Q: An arginine stands out at this site on methylated-DNA--protein-cysteine methyltransferase from Actinomycetota. How does the 74-residue minibinder meet it?

Target: MTPTDLHRRTLASPIGTLTLVASDAGLRAVLWPDERTGRVPLPEAIPEDPDHPVLVAAADQLEEWFAGDRTDFDLPLDPAGTAFQQAVWQALAAIPHGRTRTYGDVAEAAVGDRGRARAVGAAIGRNPLSIVVPCHRVVGADGSLTGFAGGLEVKRRLLDHESGAAALPLGGT

Starting binder: SEDEAEIDALYAQLSPEERDLFDPLGHEMSIGGVPEAVILERLRDYMRTRPGTLPAFKEFVREMREVVAEYAAQ

Modelled complex:
């Protein structure tokens, strides 16, 4: 049971304004600038609290990440989801900066069964912690960049940033 | 859910090459909020009417991307 006391702030970034949500237990969501309603279940009203310690830490680390000064996040995480979703998101978190995996690879890592790659893709699409849990690092078996809540152009920019192919800042909207 | 279990059963009948094309679509459909009932209906129809050649499956994937776009626009 996650706490009902949520806090939010915005964060300007090279890809637009992100929304960060935290509970007392940790970071609950990192939302894209044009986030689709319902992709990440959240209460309708969440008070702004930009000084909340988790939000301060998350904003600072995301700024460092965009600047190329950080490759990994050190944050308490509190994503809401089923046990299956949590296993998938943990497998995503293990994908190293600058590396990619296929949906089958994530299925093997998360639940020991590449035959679950379809269900894994669905769980990846529900990742509440964009960037921090790196769903952008999952690609099709042929290397294609399909399936991304922030948009395929953003996915390409994030991957290029991690590989060192693009200088920061990335273009916004 | 019963729809999810049936989708997974139909998915298991796909060839490895078809699965490789379908896996990213599963991610896209989740992002777009396509209901499982719609996914199941379309996959059943494909399995009944268009035998499993790779070009036929690629066309199915393209058609499903149009469905994703429709739901995402809502």
């Amino acid at each position: 049971m996650t706490p009902t006391d949520l806090h939010r702030r915005t964060l300007a970034s090279p890809i637009g304004t992100l929304t960060l949500v935290a509970s007392d237990a940790g970071l609950r969501a990192v939302l894209w600038p044009d986030e689709r309603t319902g992709r990440v279940p959240l209460p309708e009203a969440i008070p702004e609290d930009p000084d909340h310690p988790v939000l301060v830490a998350a904003a600072d680390q995301l700024e460092e990440w965009f600047a190329g000064d950080r490759t990994d996040f050190d944050l308490p995480l509190d994503p809401a989801g089923t046990a299956f979703q949590q296993a998938v998101w943990q497998a995503l978190a293990a994908i190293p900066h600058g590396r990619t995996r296929t949906y089958g690879d994530v299925a093997e890592a998360a639940v020991g069964d590449r035959g679950r790659a379809r269900a894994v893709g669905a769980a990846i699409g529900r990742n509440p912690l964009s960037i921090v849990v790196p769903c952008h690092r999952v690609v099709g078996a042929d290397g294609s960049l399909t399936g991304f809540a922030g948009g395929l152009e953003v996915k390409r920019r994030l991957l290029d940033h991690e590989s060192g192919a693009a200088a920061l800042p990335l273009g916004g909207t | 859910s019963e729809d999810e279990a049936e989708i997974d059963a139909l998915y298991a009948q796909l060839s490895p090459e078809e699965r490789d094309l379908f896996d990213p679509l599963g991610h896209e459909m989740s992002i777009g909020g396509v209901p499982e009932a719609v996914i199941l209906e379309r996959l059943r129809d494909y399995m009944r009417t268009r035998p499993g050649t790779l070009p036929a499956f690629k066309e199915f994937v393209r058609e499903m991307r149009e469905v994703v776009a429709e739901y995402a626009a809502q």

A: The binder's first helix surrounds that residue, Arg118, with acidic and hydrophobic side chains, while its second lies along target Tyr103, Ala122 and Gly147. The structures, and whether binding rises or falls, come from computation and have not been checked by experiment.

Q: What does histidine in place of Tyr11 do in the first helix?

A: Predicted binding is weaker. Tyrosine rests against target Arg118, whereas histidine hydrogen-bonds to the backbone of target Gly115, apparently a poor trade.

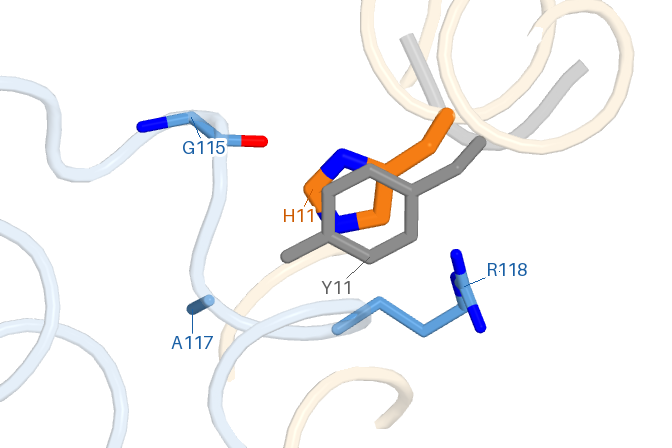
Histidine (new, orange) replaces Tyr11 (old, gray) near target Gly115 and Arg118 (blue). Here and below, any dashes link polar atoms that lie close in one sampled model; a bond that most other predictions lack is treated as absent in the text.

Q: And proline in place of Ile31, in the second helix?

A: The predicted effect is negative. Packing shifts from target Gly147, Phe148 and Ala149 to Ala122, Gly125 and Arg126, and binder Ser30 loses its hold on Ala122. Proline may distort the helix.

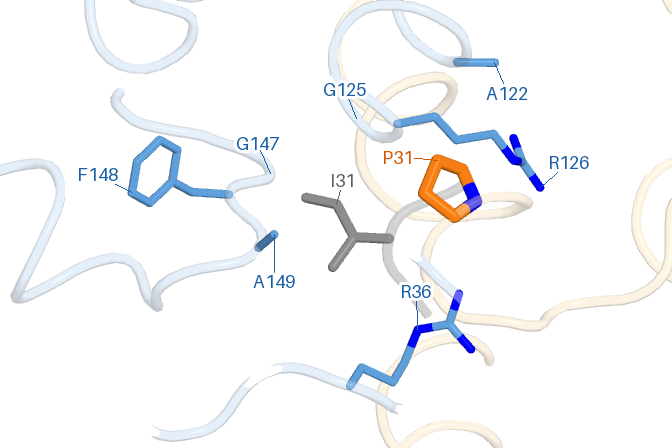
Proline replaces Ile31 near target Gly125 and Phe148.

Q: What about methionines in place of Asp23 and His27?

A: This mutant is predicted to bind worse. Both still touch target Tyr103, but histidine's hydrogen bonds to that tyrosine and the target's Gly147 backbone vanish. That may matter, though neither substitution is tested alone.

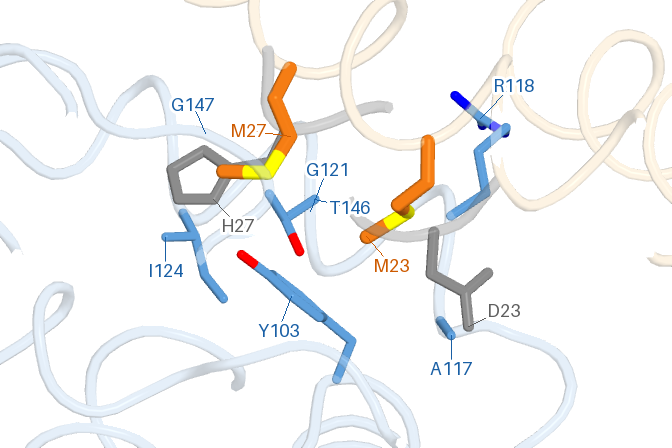
Methionines replace Asp23 and His27 near target Tyr103 and Gly147.

Q: Tryptophan in place of Tyr11, with isoleucine in place of Phe22?

A: Predicted binding is about the same, so the starting design stays. Tryptophan keeps the contact with target Arg118, while isoleucine gives it up, suggesting that position 22's contact is dispensable in this pairing.

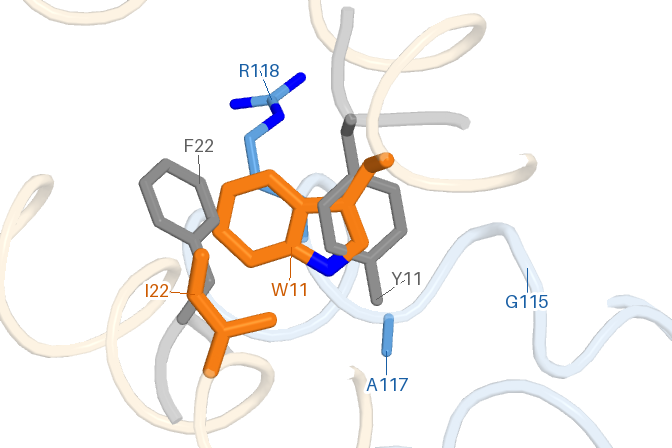
Tryptophan and isoleucine replace Tyr11 and Phe22 near target Arg118.

Q: How does phenylalanine in place of Glu28 fare?

A: It weakens predicted binding. The ring still touches target Gly147, but cannot hydrogen-bond to its backbone as glutamate does, and loses target Thr146. This loop seems to prefer a polar partner here.

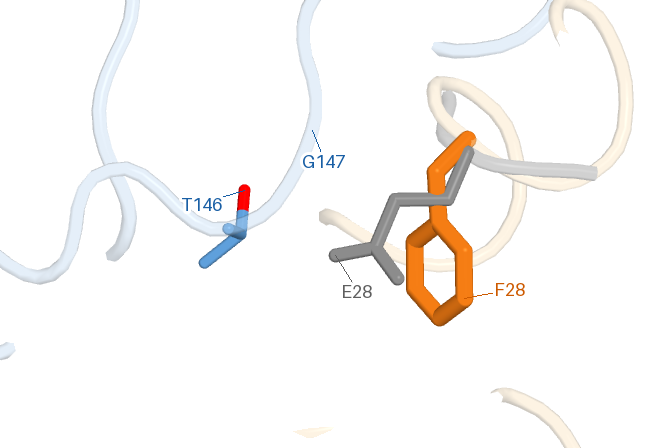
Phenylalanine replaces Glu28 beside target Thr146 and Gly147.

Q: And phenylalanine in place of Ser30?

A: The mutant is predicted to bind worse. The ring reaches target Arg39, Gly125 and Arg126, but serine's hydrogen bond to the target's Ala122 backbone is gone. Wider contact apparently fails to compensate.

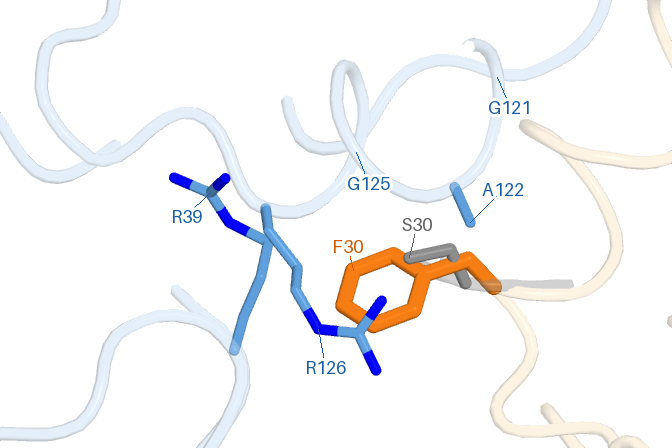
Phenylalanine replaces Ser30 near target Arg39, Ala122 and Arg126.

Q: What of tryptophan in place of Asp8 and phenylalanine in place of Ile31?

A: Predicted binding is far weaker. Aspartate's salt bridge to target Arg118 and isoleucine's fit against the target's Phe148 loop are both at stake, but the mutant cannot be placed reliably, so its contacts are unknown.

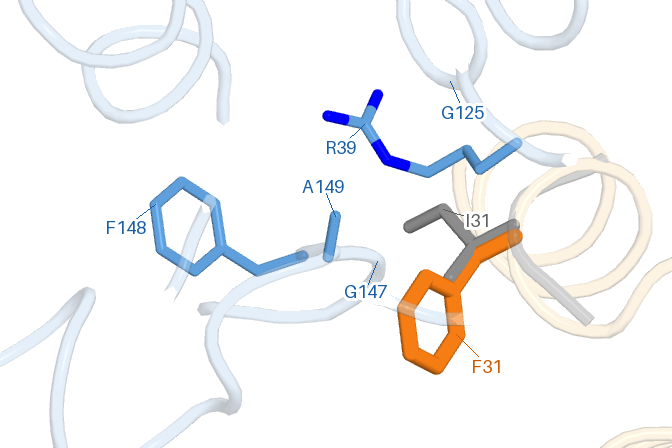
Phenylalanine replaces Ile31 near target Phe148, with the mutant overlaid on the earlier pose.

Q: Alanine in place of Gly32, with leucine in place of Ala72?

A: The predicted effect is positive, making this the running best. Glycine only grazes target Arg36, whereas alanine forms a backbone hydrogen bond to it. In the binder's fourth helix, Leu72 now leans on that arginine and Tyr71 adds a backbone hydrogen bond. Either substitution could be responsible.

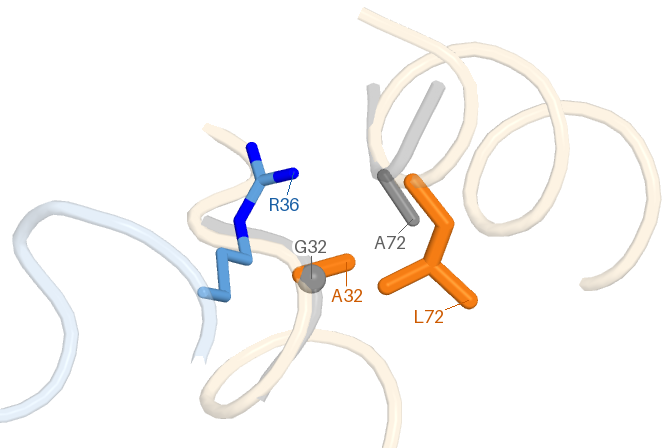
Alanine and leucine replace Gly32 and Ala72 near target Arg36.

Q: Tyrosine in place of Gly26, and histidine in place of Ser30?

A: This pair is predicted to bind far worse. Tyrosine gains a hydrogen bond to target Arg118, but histidine lacks those serine now makes to target Ala122 and Arg126. Lost bonds or crowding could explain it.

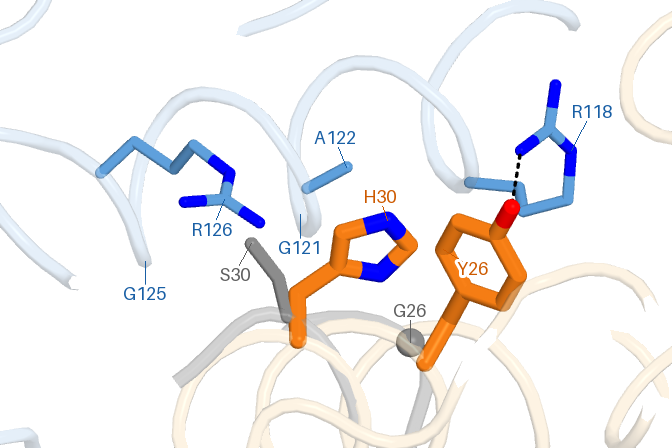
Tyrosine and histidine replace Gly26 and Ser30 near target Arg118 and Ala122.

Q: What follows from aspartate in place of Glu4 and serine in place of Ala56?

A: Predicted binding is stronger, and both are carried forward. The shorter acid keeps the salt bridge to target Arg118 and adds a backbone hydrogen bond to it. Position 56, in the fourth helix, makes no lasting target contact either way, though an indirect contribution remains possible.

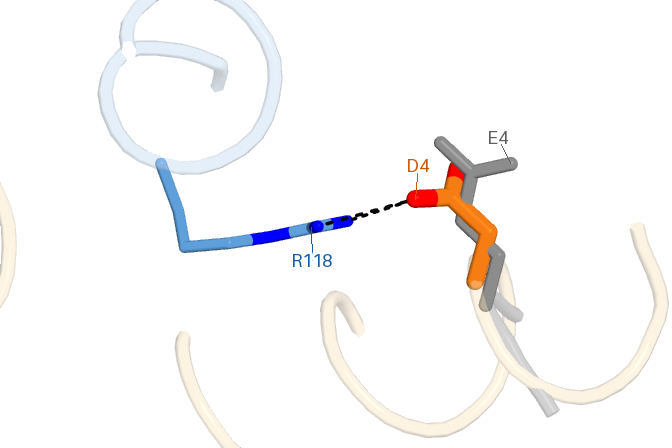
Aspartate replaces Glu4 beside target Arg118.

Q: Leucine in place of Ile7, plus glycine in place of Asp8?

A: Together they have a negative predicted effect. Leucine touches target Arg118 as isoleucine does, but glycine forfeits salt bridges to target Arg116 and Arg118 and may loosen the helix. New salt bridges elsewhere seem insufficient.

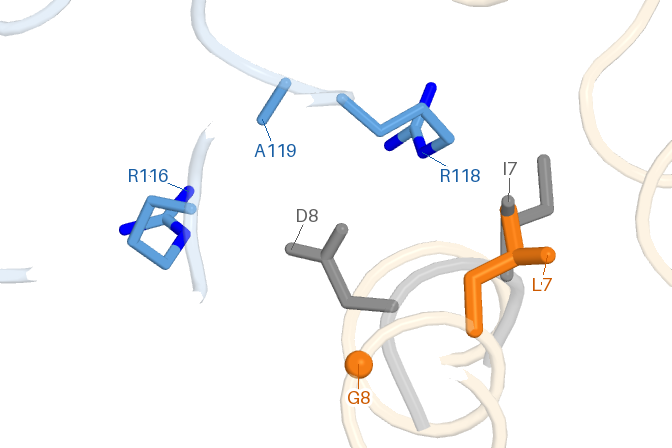
Leucine and glycine replace Ile7 and Asp8 near target Arg116 and Arg118.

Q: What about tryptophan in place of Tyr11 by itself?

A: It is predicted to bind worse than the running best. The ring moves from target Arg118 to Gly115, as histidine does. In the earlier, neutral pairing tryptophan stays on Arg118, which suggests that this contact matters.

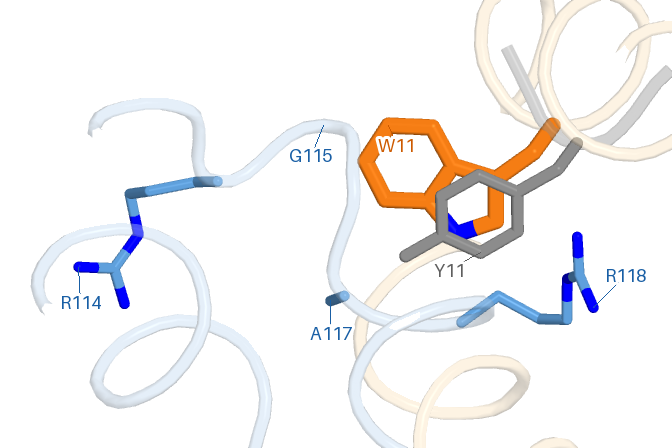
Tryptophan replaces Tyr11 near target Gly115 and Arg118.

Q: Leucine in place of Asp23, with tyrosine in place of Ala32?

A: The predicted effect is strongly negative. Leucine retains contact with target Tyr103 and Ala117 and reaches Arg118, but removes a negative charge near that arginine. Tyrosine settles against target Arg36 while binder Leu72 loses it, perhaps displaced. The two effects cannot be separated.

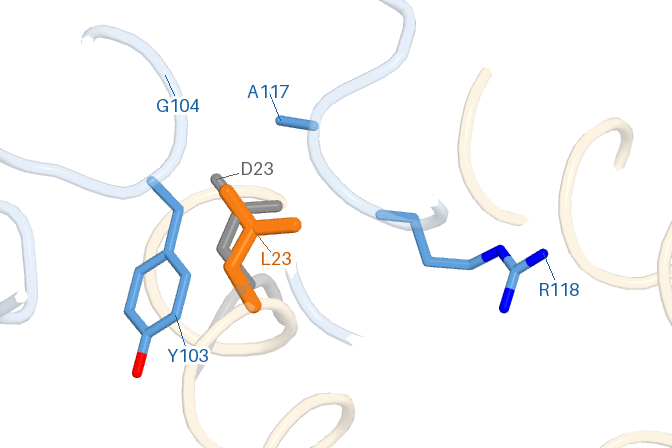
Leucine replaces Asp23 near target Tyr103, Ala117 and Arg118.

Q: Threonine in place of Asp4, and glutamine in place of Asp8?

A: Predicted binding is much weaker. No dependable arrangement emerges, but neutral side chains cannot keep the aspartates' salt bridges to target Arg116 and Arg118, a plausible cause.

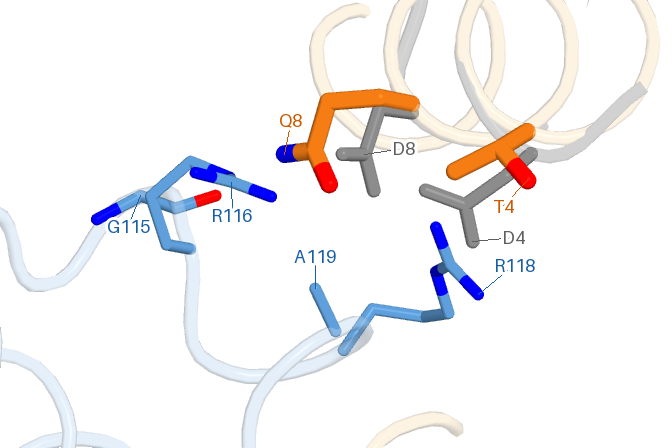
Threonine and glutamine replace Asp4 and Asp8 near target Arg116 and Arg118, overlaid on the earlier pose.

Q: And alanine in place of Gly26?

A: This mutant is predicted to bind better and becomes the running best. Glycine only brushes target Gly121 and Ala122, while alanine nestles against Arg118. Its methyl group may fill a small gap and steady the second helix.

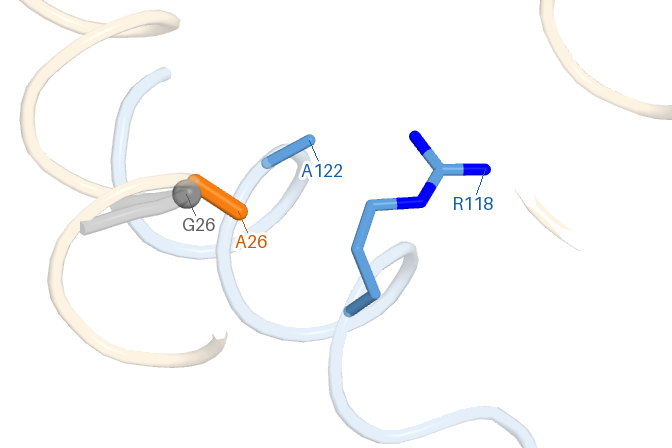
Alanine replaces Gly26 near target Arg118 and Ala122.

Q: Glycine in place of Pro24, with glutamine in place of Ala26?

A: Predicted binding is essentially unchanged, so neither is kept. Glutamine hydrogen-bonds to target Arg118 and touches Ala122, while glycine surrenders most of proline's contact with target Tyr103 and Thr146. Binder Glu28 and Ser30 also lose hydrogen bonds, so gains and losses may cancel.

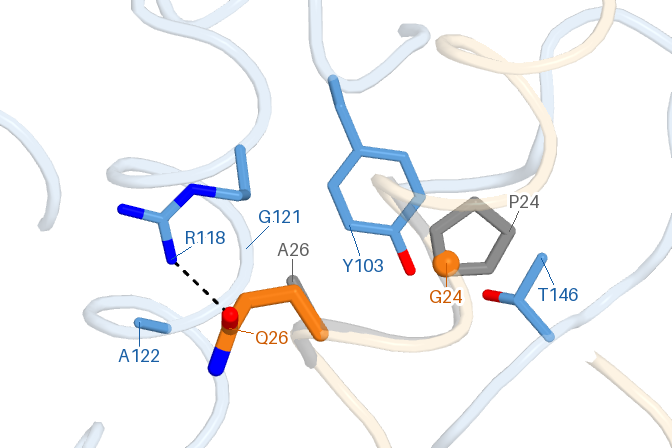
Glycine and glutamine replace Pro24 and Ala26 near target Tyr103 and Arg118.

Q: Which design is best overall?

A: The one carrying Asp4, Ala26, Ala32, Ser56 and Leu72. It is predicted to bind far better than the start, with a confidently modelled interface.

Final binder: SEDDAEIDALYAQLSPEERDLFDPLAHEMSIAGVPEAVILERLRDYMRTRPGTLPSFKEFVREMREVVAEYLAQ

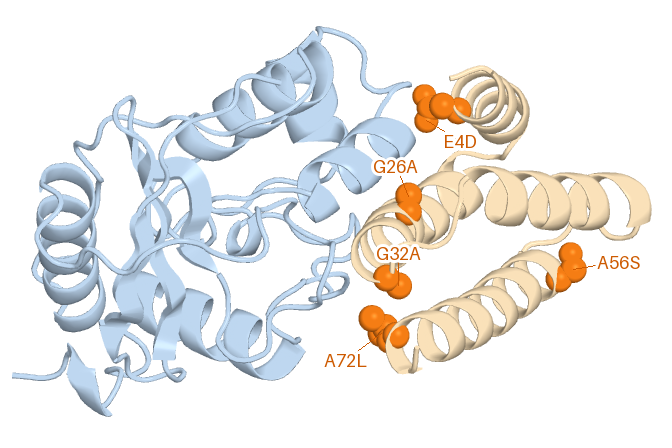
The final complex shows the target in pale blue, the binder in pale orange and the substituted side chains as orange spheres.

Q: What does this target want from a binder?

A: The predictions favor enclosing target Arg118 with aspartates at binder positions 4 and 8, backed by packing from Ile7, Tyr11 and a compact Ala26. Along the second helix they favor keeping Asp23 and His27 against target Tyr103, Glu28 hydrogen-bonded to target Gly147, a small, polar Ser30 at target Ala122, and aliphatic Ile31 by target Phe148. Binder Ala32 and Leu72 together engage target Arg36.

They disfavor removing the first helix's contacting acids, drawing residue 11 away from Arg118, putting proline at 31, and trading hydrogen bonds at 28 or 30 for aromatic bulk. A larger side chain can touch more of this target and still weaken predicted binding.